User: The target is a bacterial glyoxalase/bleomycin resistance protein/dioxygenase.

Target sequence: MEHQDKSINYIEFPLLKTEETKSFYGSVFGWLFEDWGPNYISFSGAGVEGGFNGESGTPVQAPGVLVVLYAKDLAGTLATVREAGGKILQEIYSFPGGQRFHFADPNGNELAVWTEASS

Starting minibinder: GAEELLRRTRELMRKARGLRDEEKREEILEVLGKIRRQLESGEASANPKKMNIAMHVFERRRQLYERAYRAQ

This is the structural model for those sequences.
């Protein structure tokens, strides 16, 4: 499979809590992980490949770059995030295109999840 | 491709064996060894996503090597 020119190709997040990160994203979003030593894990199944890197020396900051995931069942996904130990930063709100909520993962990274407008 | 990444992985492993920082040396070599094995087995080249991951992981380890080398 060839890379798409000028696309987002790989995403790298800071890592603080390796096993919790794998469990969280695996159980909530179905991401698949591979270990690369004690301070790096890679993931697939997220639409784009990526990794979590504990070697960066960059502190986890929020907000920085906001990665926005998509979910058909937004309310159900929010419930699953909460159950898996994620912290809801903003509850579901509407905007002229859909609905969205924000959460913090086990490392403190802020992400959002959105879905289409129901009308 | 896979052949070039394997060559570069082996080369970086040779360089990394000379690092004075034992902890960094062991970590770098462990990760590069995994990349080498995935390339040698054909696992990485058989899956474009695994190949993509391996390339980016390799580059992160190359950067770690450079920082460790410059620190000594």
């Amino acid at each position: 499979m060839e890379h798409q020119d000028k696309s987002i190709n790989y995403i790298e997040f800071p890592l603080l809590k390796t096993e919790e990160t794998k469990s969280f994203y695996g159980s909530v979003f179905g991401w698949l992980f591979e270990d690369w030593g004690p301070n790096y894990i890679s993931f697939s199944g997220a639409g784009v490949e990526g990794g979590f890197n504990g070697e960066s020396g960059t502190p986890v900051q929020a907000p920085g770059v906001l990665v926005v995931l998509y979910a058909k069942d937004l309310a159900g996904t929010l419930a699953t995030v909460r159950e898996a130990g994620g912290k809801i930063l903003q509850e579901i709100y509407s905007f002229p295109g859909g609905q969205r909520f924000h959460f913090a993962d086990p490392n403190g990274n802020e992400l959002a999840v959105w879905t289409e407008a129901s009308s | 491709g896979a052949e070039e990444l394997l060559r570069r992985t082996r080369e970086l492993m040779r360089k990394a064996r000379g690092l004075r920082d034992e902890e960094k040396r062991e970590e770098i070599l462990e990760v590069l060894g995994k990349i080498r094995r995935q390339l040698e087995s054909g696992e990485a080249s058989a899956n474009p996503k695994k190949m993509n991951i391996a390339m980016h992981v390799f580059e992160r380890r190359r950067q770690l090597y450079e920082r460790a080398y410059r620190a000594q």

Reply: Every structure and outcome here is computed rather than measured, so effects on binding are a model's plausible guesses.

User: The first variant changes the binder's E to T at position 27, K to N at position 34 and H to Y at position 56. What happens?

Reply: Binder E27 sits near the like-charged target E55. K34 forms a salt bridge with target E34, rests on W36 and hydrogen-bonds to D35's backbone, while H56 hydrogen-bonds to target N9 and touches Y10. The variant ranks about level, so the parent sequence stays. It docks differently, with T27 against target P38 and neither N34 nor Y56 holding a contact. Relief of charge repulsion may offset the lost bonds.

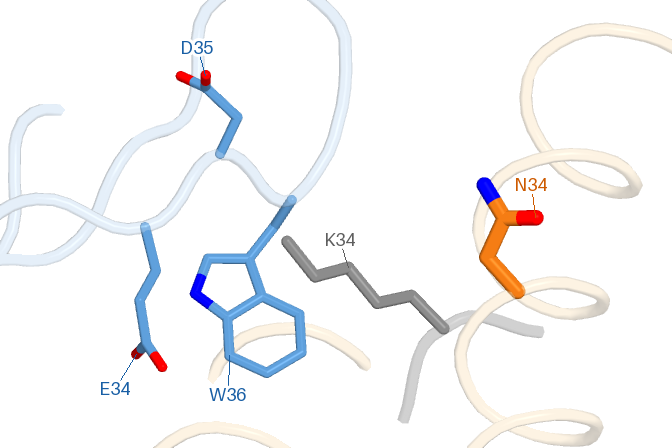
K to N at position 34 near target E34, D35 and W36, with the old side chain gray, the new one orange and target residues blue. Only one of the repeated predictions is pictured each time, with dashes for its possible hydrogen bonds; the discussion ignores those that don't recur across predictions.

User: What about H to R at position 56 alone?

Reply: This replaces the histidine beside target N9 and Y10. Predicted affinity is lower, and the substitution is dropped. The model cannot place the binder reliably; perhaps long, charged arginine fits poorly where a compact ring sat.

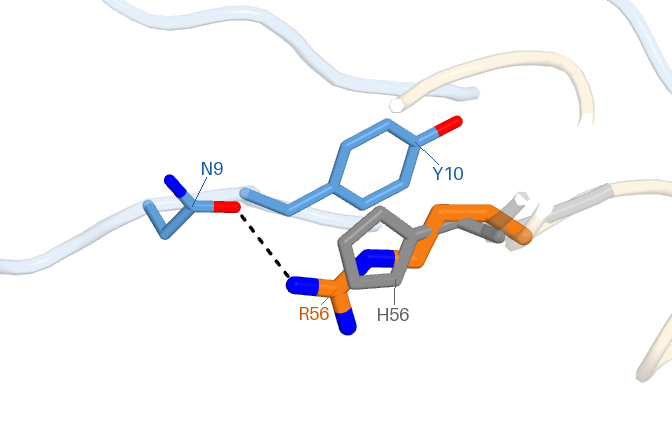
H to R at position 56, with target N9 and Y10.

User: And K to Q at position 34, I to L at position 35 and N to T at position 52?

Reply: Binder K34 pairs with target E34, I35 leans on W36, and N52 touches H3 and hydrogen-bonds to N9 and E49. This variant ranks lower and is discarded. Its docking is uncertain, but glutamine's lack of charge and threonine's shorter reach could both cost polar contacts.

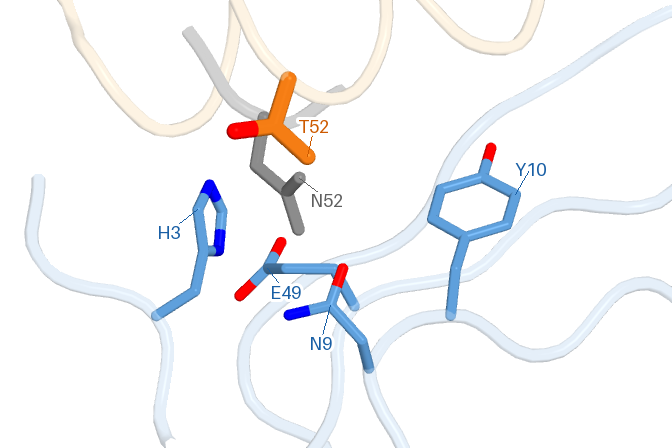
N to T at position 52, with target H3, N9, Y10 and E49.

User: How about K to L at position 34, Q to K at position 38 and K to M at position 49?

Reply: Binder K34 and Q38 both engage target E34 and W36, and K49 lies against target E49. The variant is predicted to bind more weakly, leaving the parent sequence unchanged. No dependable arrangement emerges, so there is no evidence that the relocated lysine replaces the original salt bridge.

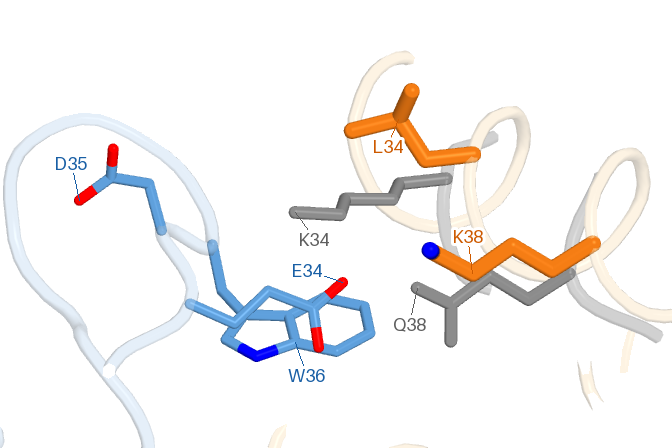
K to L at position 34 and Q to K at position 38, overlaid on the parent's pose near target E34, D35 and W36.

User: What follows from K to R at position 24 and K to E at position 49?

Reply: Binder K24 makes a salt bridge with target E55, and K49 adjoins target E49. The pair is predicted to destabilize the complex and is not kept. Placing two glutamates together might hurt, but with the binder's position unresolved, neither substitution can be blamed.

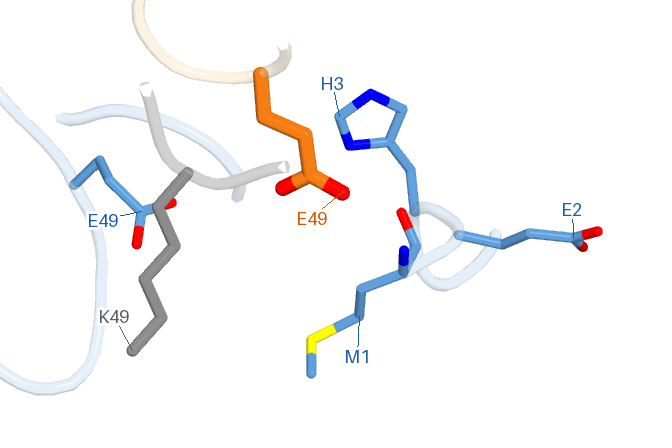
K to E at position 49, overlaid on the parent's pose near target M1, H3 and E49.

User: What does A to V at position 54 do?

Reply: Binder A54, in the third helix, has no consistent contact with the target. Valine is predicted to stabilize the complex, and this variant becomes the parent sequence. V54 reaches target W36, probably covering more of the indole ring than alanine's methyl group can. The binder also shifts, with K49 gaining hydrogen bonds to target N9 and E27 moving away from E55.

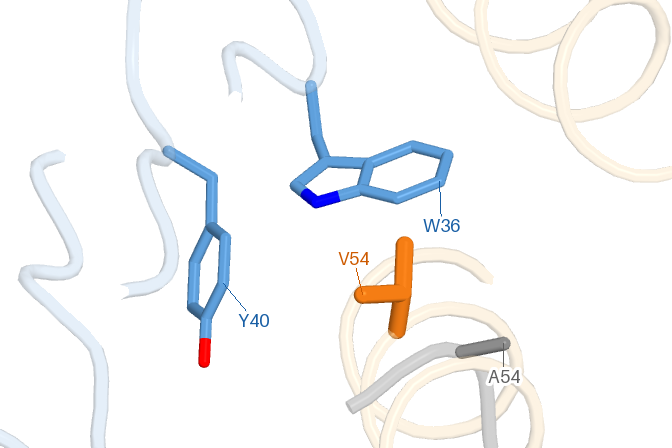
A to V at position 54 near target W36 and Y40, with the old binder overlaid on the new pose.

User: Next, G to A at position 33, I to M at position 35 and R to M at position 61?

Reply: Binder G33 makes no lasting contact, and I35 touches target W36. R61 hydrogen-bonds to target N53 and the N39 backbone and lies against E55. The variant ranks higher, and all three substitutions carry forward. M35 stays on W36, while A33 and M61 have no stable partner. As the binder shifts, E27 gains a hydrogen bond to target N39, and N52 takes over K49's contacts with H3 and the N9 backbone. Alanine may steady the second helix and flexible methionine may suit the indole, but their effects are inseparable.

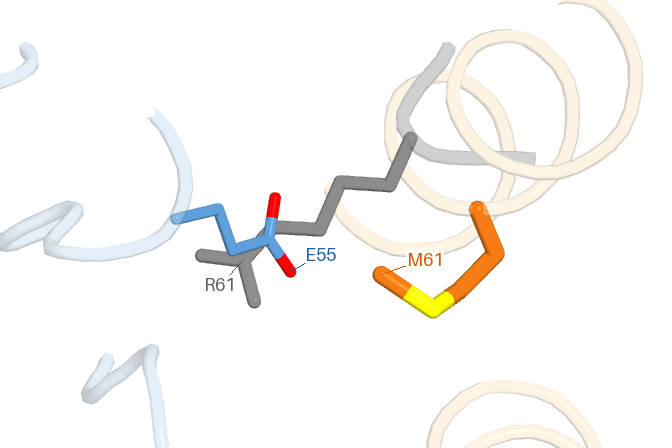
R to M at position 61 near target E55, with the old binder overlaid on the new pose.

User: And M to Q at position 55?

Reply: Binder M55 only grazes target H3. Predicted affinity is essentially unchanged, so methionine stays. Glutamine grazes H3 too, suggesting that this position is too peripheral for polarity to matter much.

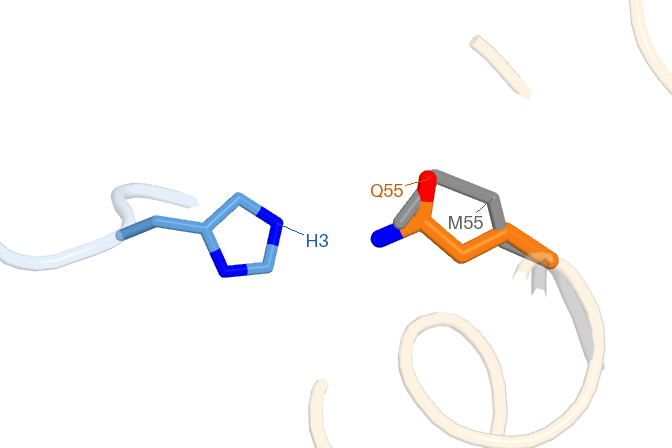
M to Q at position 55, beside target H3.

User: What about K to E at position 49 by itself?

Reply: Binder K49 rests against target E49. The variant ranks about the same and is not adopted. The new glutamate keeps that contact despite the like charges, so charge here seems unimportant in this parent sequence. That casts some suspicion on the earlier arginine at position 24, although the background differed.

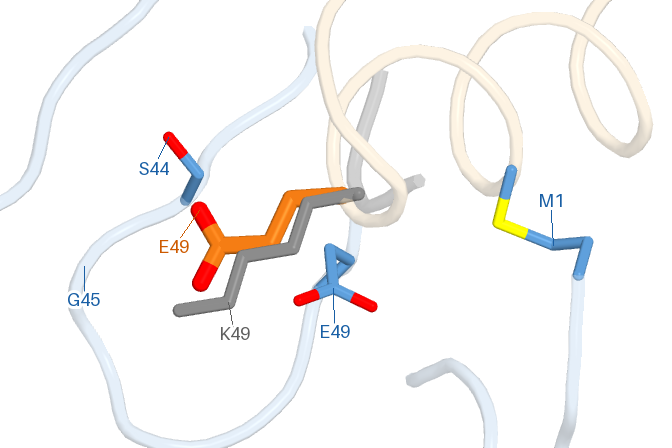
K to E at position 49, with target M1, S44 and E49.

User: What comes of E to M at position 30 and R to A at position 60?

Reply: Binder E30 brushes target G37 and P38, while R60 lies against Y40 and hydrogen-bonds to N53. The variant is predicted to bind more tightly and becomes the parent sequence. A60 retains the Y40 contact, M30 lightly meets W36 through P38, and binder Q38 settles against W36. Shedding a bulky arginine or removing a negative charge facing an acidic target might outweigh the lost hydrogen bond.

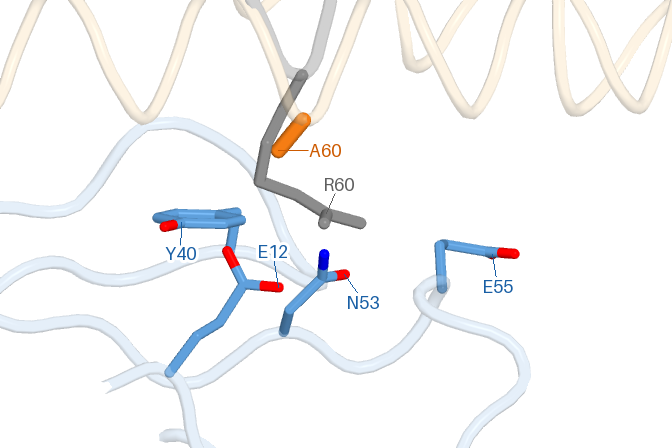
R to A at position 60, with target E12, Y40, N53 and E55.

User: Now K to V at position 49, M to F at position 61 and L to S at position 64?

Reply: Binder K49 touches target M1 and E49, M61 skims Y40, and L64 sits against E55. Predicted affinity rises, and all three enter the parent sequence. V49 keeps the E49 contact, F61 lies against Y40 and E55, and S64 hydrogen-bonds to E55. An aromatic neighbor for tyrosine and a hydroxyl for the carboxylate both make chemical sense, though neither is tested alone.

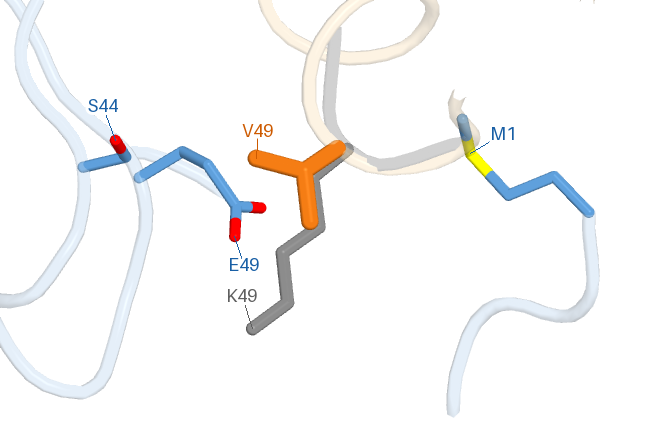
K to V at position 49, with target M1, S44 and E49.

User: How about N to Y at position 52, V to W at position 57 and F to H at position 61?

Reply: Binder N52 hydrogen-bonds to target N9 and E49, V57 nestles against W36 and Y40, and F61 meets Y40 and E55. The variant ranks far lower and is set aside. The model finds no convincing placement. Large rings at positions 52 and 57 could crowd sites that smaller residues already fill.

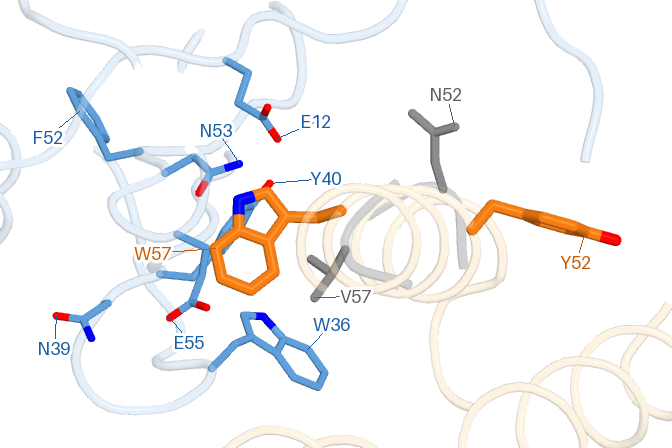
V to W at position 57 and N to Y at position 52, overlaid on the parent's pose, with target residues including W36 and Y40.

User: And K to L at position 50 with F to R at position 61?

Reply: Binder K50 forms a salt bridge with target E34 and touches W36, and F61 lies against Y40. Binding is predicted to be much weaker, so neither is kept. The docking is unreliable, but leucine cannot make that salt bridge, and arginine gives up the aromatic contact.

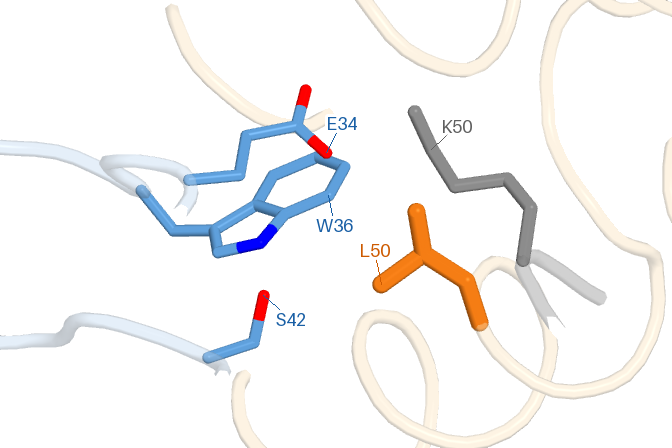
K to L at position 50, overlaid on the parent's pose near target E34, W36 and S42.

User: What about E to K at position 27, M to A at position 35 and R to F at position 67?

Reply: Binder E27 touches target P38 and hydrogen-bonds to N39, close to E55. M35 covers W36, and R67 touches S56 and hydrogen-bonds to E55's backbone. These substitutions are predicted to destabilize the complex greatly and are rejected. K27 keeps only P38, A35 hardly reaches W36, F67 has no steady partner, and K24 loses its salt bridge to E55. Those losses apparently outweigh any relief of repulsion.

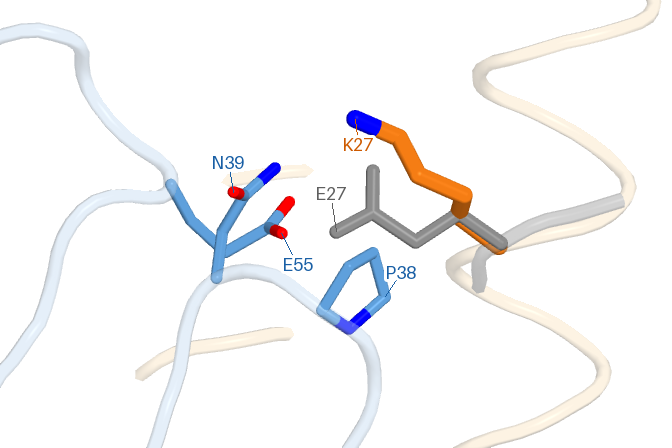
E to K at position 27, with target P38, N39 and E55.

User: What of K to P at position 34, I to V at position 53 and F to L at position 61?

Reply: Binder K34 engages target E34 through W36, I53 touches E49, and F61 meets Y40 and E55. Predicted affinity falls sharply, and the parent sequence stands. V53 touches W36 and E49, but P34 and L61 lose their contacts, and Q38 loses its hydrogen bond to E34. Proline probably also disrupts the second helix.

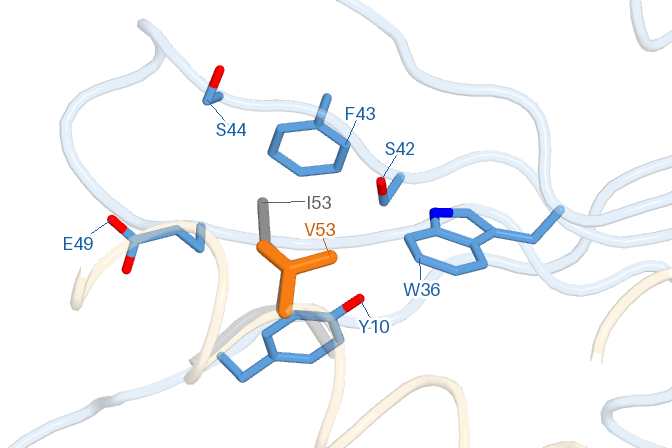
I to V at position 53, with target residues including W36, S42 and E49.

User: And K to F at position 34, V to F at position 54 and A to K at position 60?

Reply: Binder K34 bonds to target E34 and D35, V54 touches W36, and A60 touches Y40. This variant ranks far below the parent sequence, which is retained. Both phenylalanines reach W36, and K60 and R67 form salt bridges with E55. However, K34's polar bonds disappear, along with the hydrogen bonds from Q38 to E34 and E27 to N39. Added bulk may disturb a close fit.

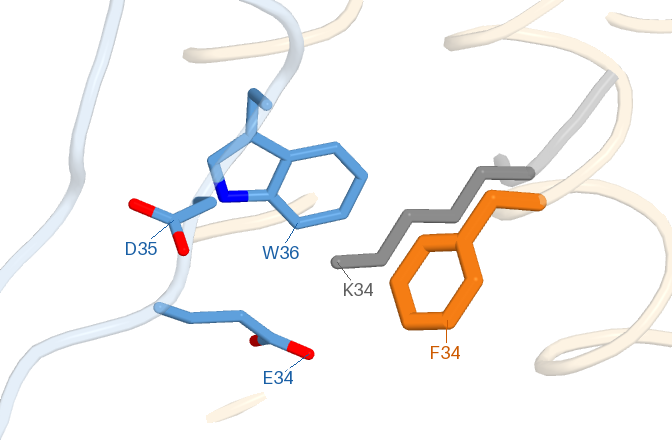
K to F at position 34, with target E34, D35 and W36.

User: What about P to M at position 48, K to A at position 50 and I to Q at position 53?

Reply: Binder P48 touches target M1, K50 engages E34 and W36, and I53 adjoins E49. The variant is predicted to bind far more weakly and is dropped. The binder shifts: M48 loses contact, A50 only brushes the target, and Q53 moves against Y10. Losing K50's salt bridge and N52's hydrogen bond to N9 plausibly contributes.

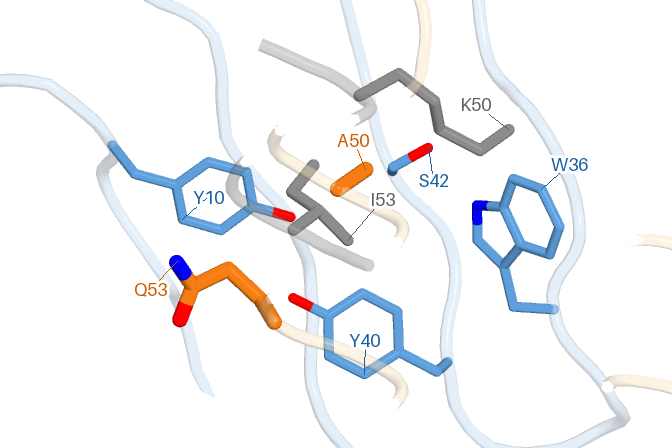
I to Q at position 53 and K to A at position 50 near target Y10, W36 and S42, with the old binder overlaid on the new pose.

User: Which design is best overall?

Reply: The parent sequence carrying M30, A33, M35, V49, V54, A60, F61 and S64 ranks far above the start, with a confidently predicted interface.

Final sequence: GAEELLRRTRELMRKARGLRDEEKREEILMVLAKMRRQLESGEASANPVKMNIVMHVFEAFRQSYERAYRAQ

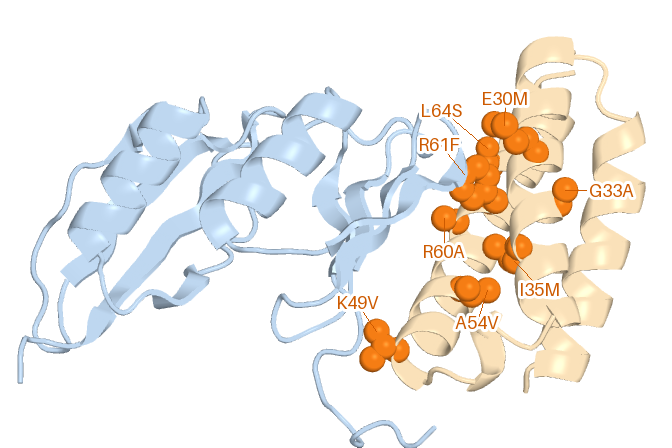
The final complex, with the target pale blue, the binder pale orange and side chains that differ from the start as orange spheres.

User: What does this target want from a binder?

Reply: The predictions favor moderately sized nonpolar side chains around target W36 and Y40: binder V31, M35, V54 and V57, with small A60 and aromatic F61 beside Y40. Only valine at position 54 shows its benefit in isolation.

Around that core, they favor polar partners: binder K34, Q38 and K50 for target E34; N52 and H56 for N9; E27 for N39; and K24, S64 and R67 for E55. Positions 49 and 55 appear more tolerant.

The predictions disfavor arginine at position 56. Less certainly, since these come in combinations, they argue against large rings at positions 52, 54 and 57, proline within the second helix, replacing F61, and removing the lysines facing target E34.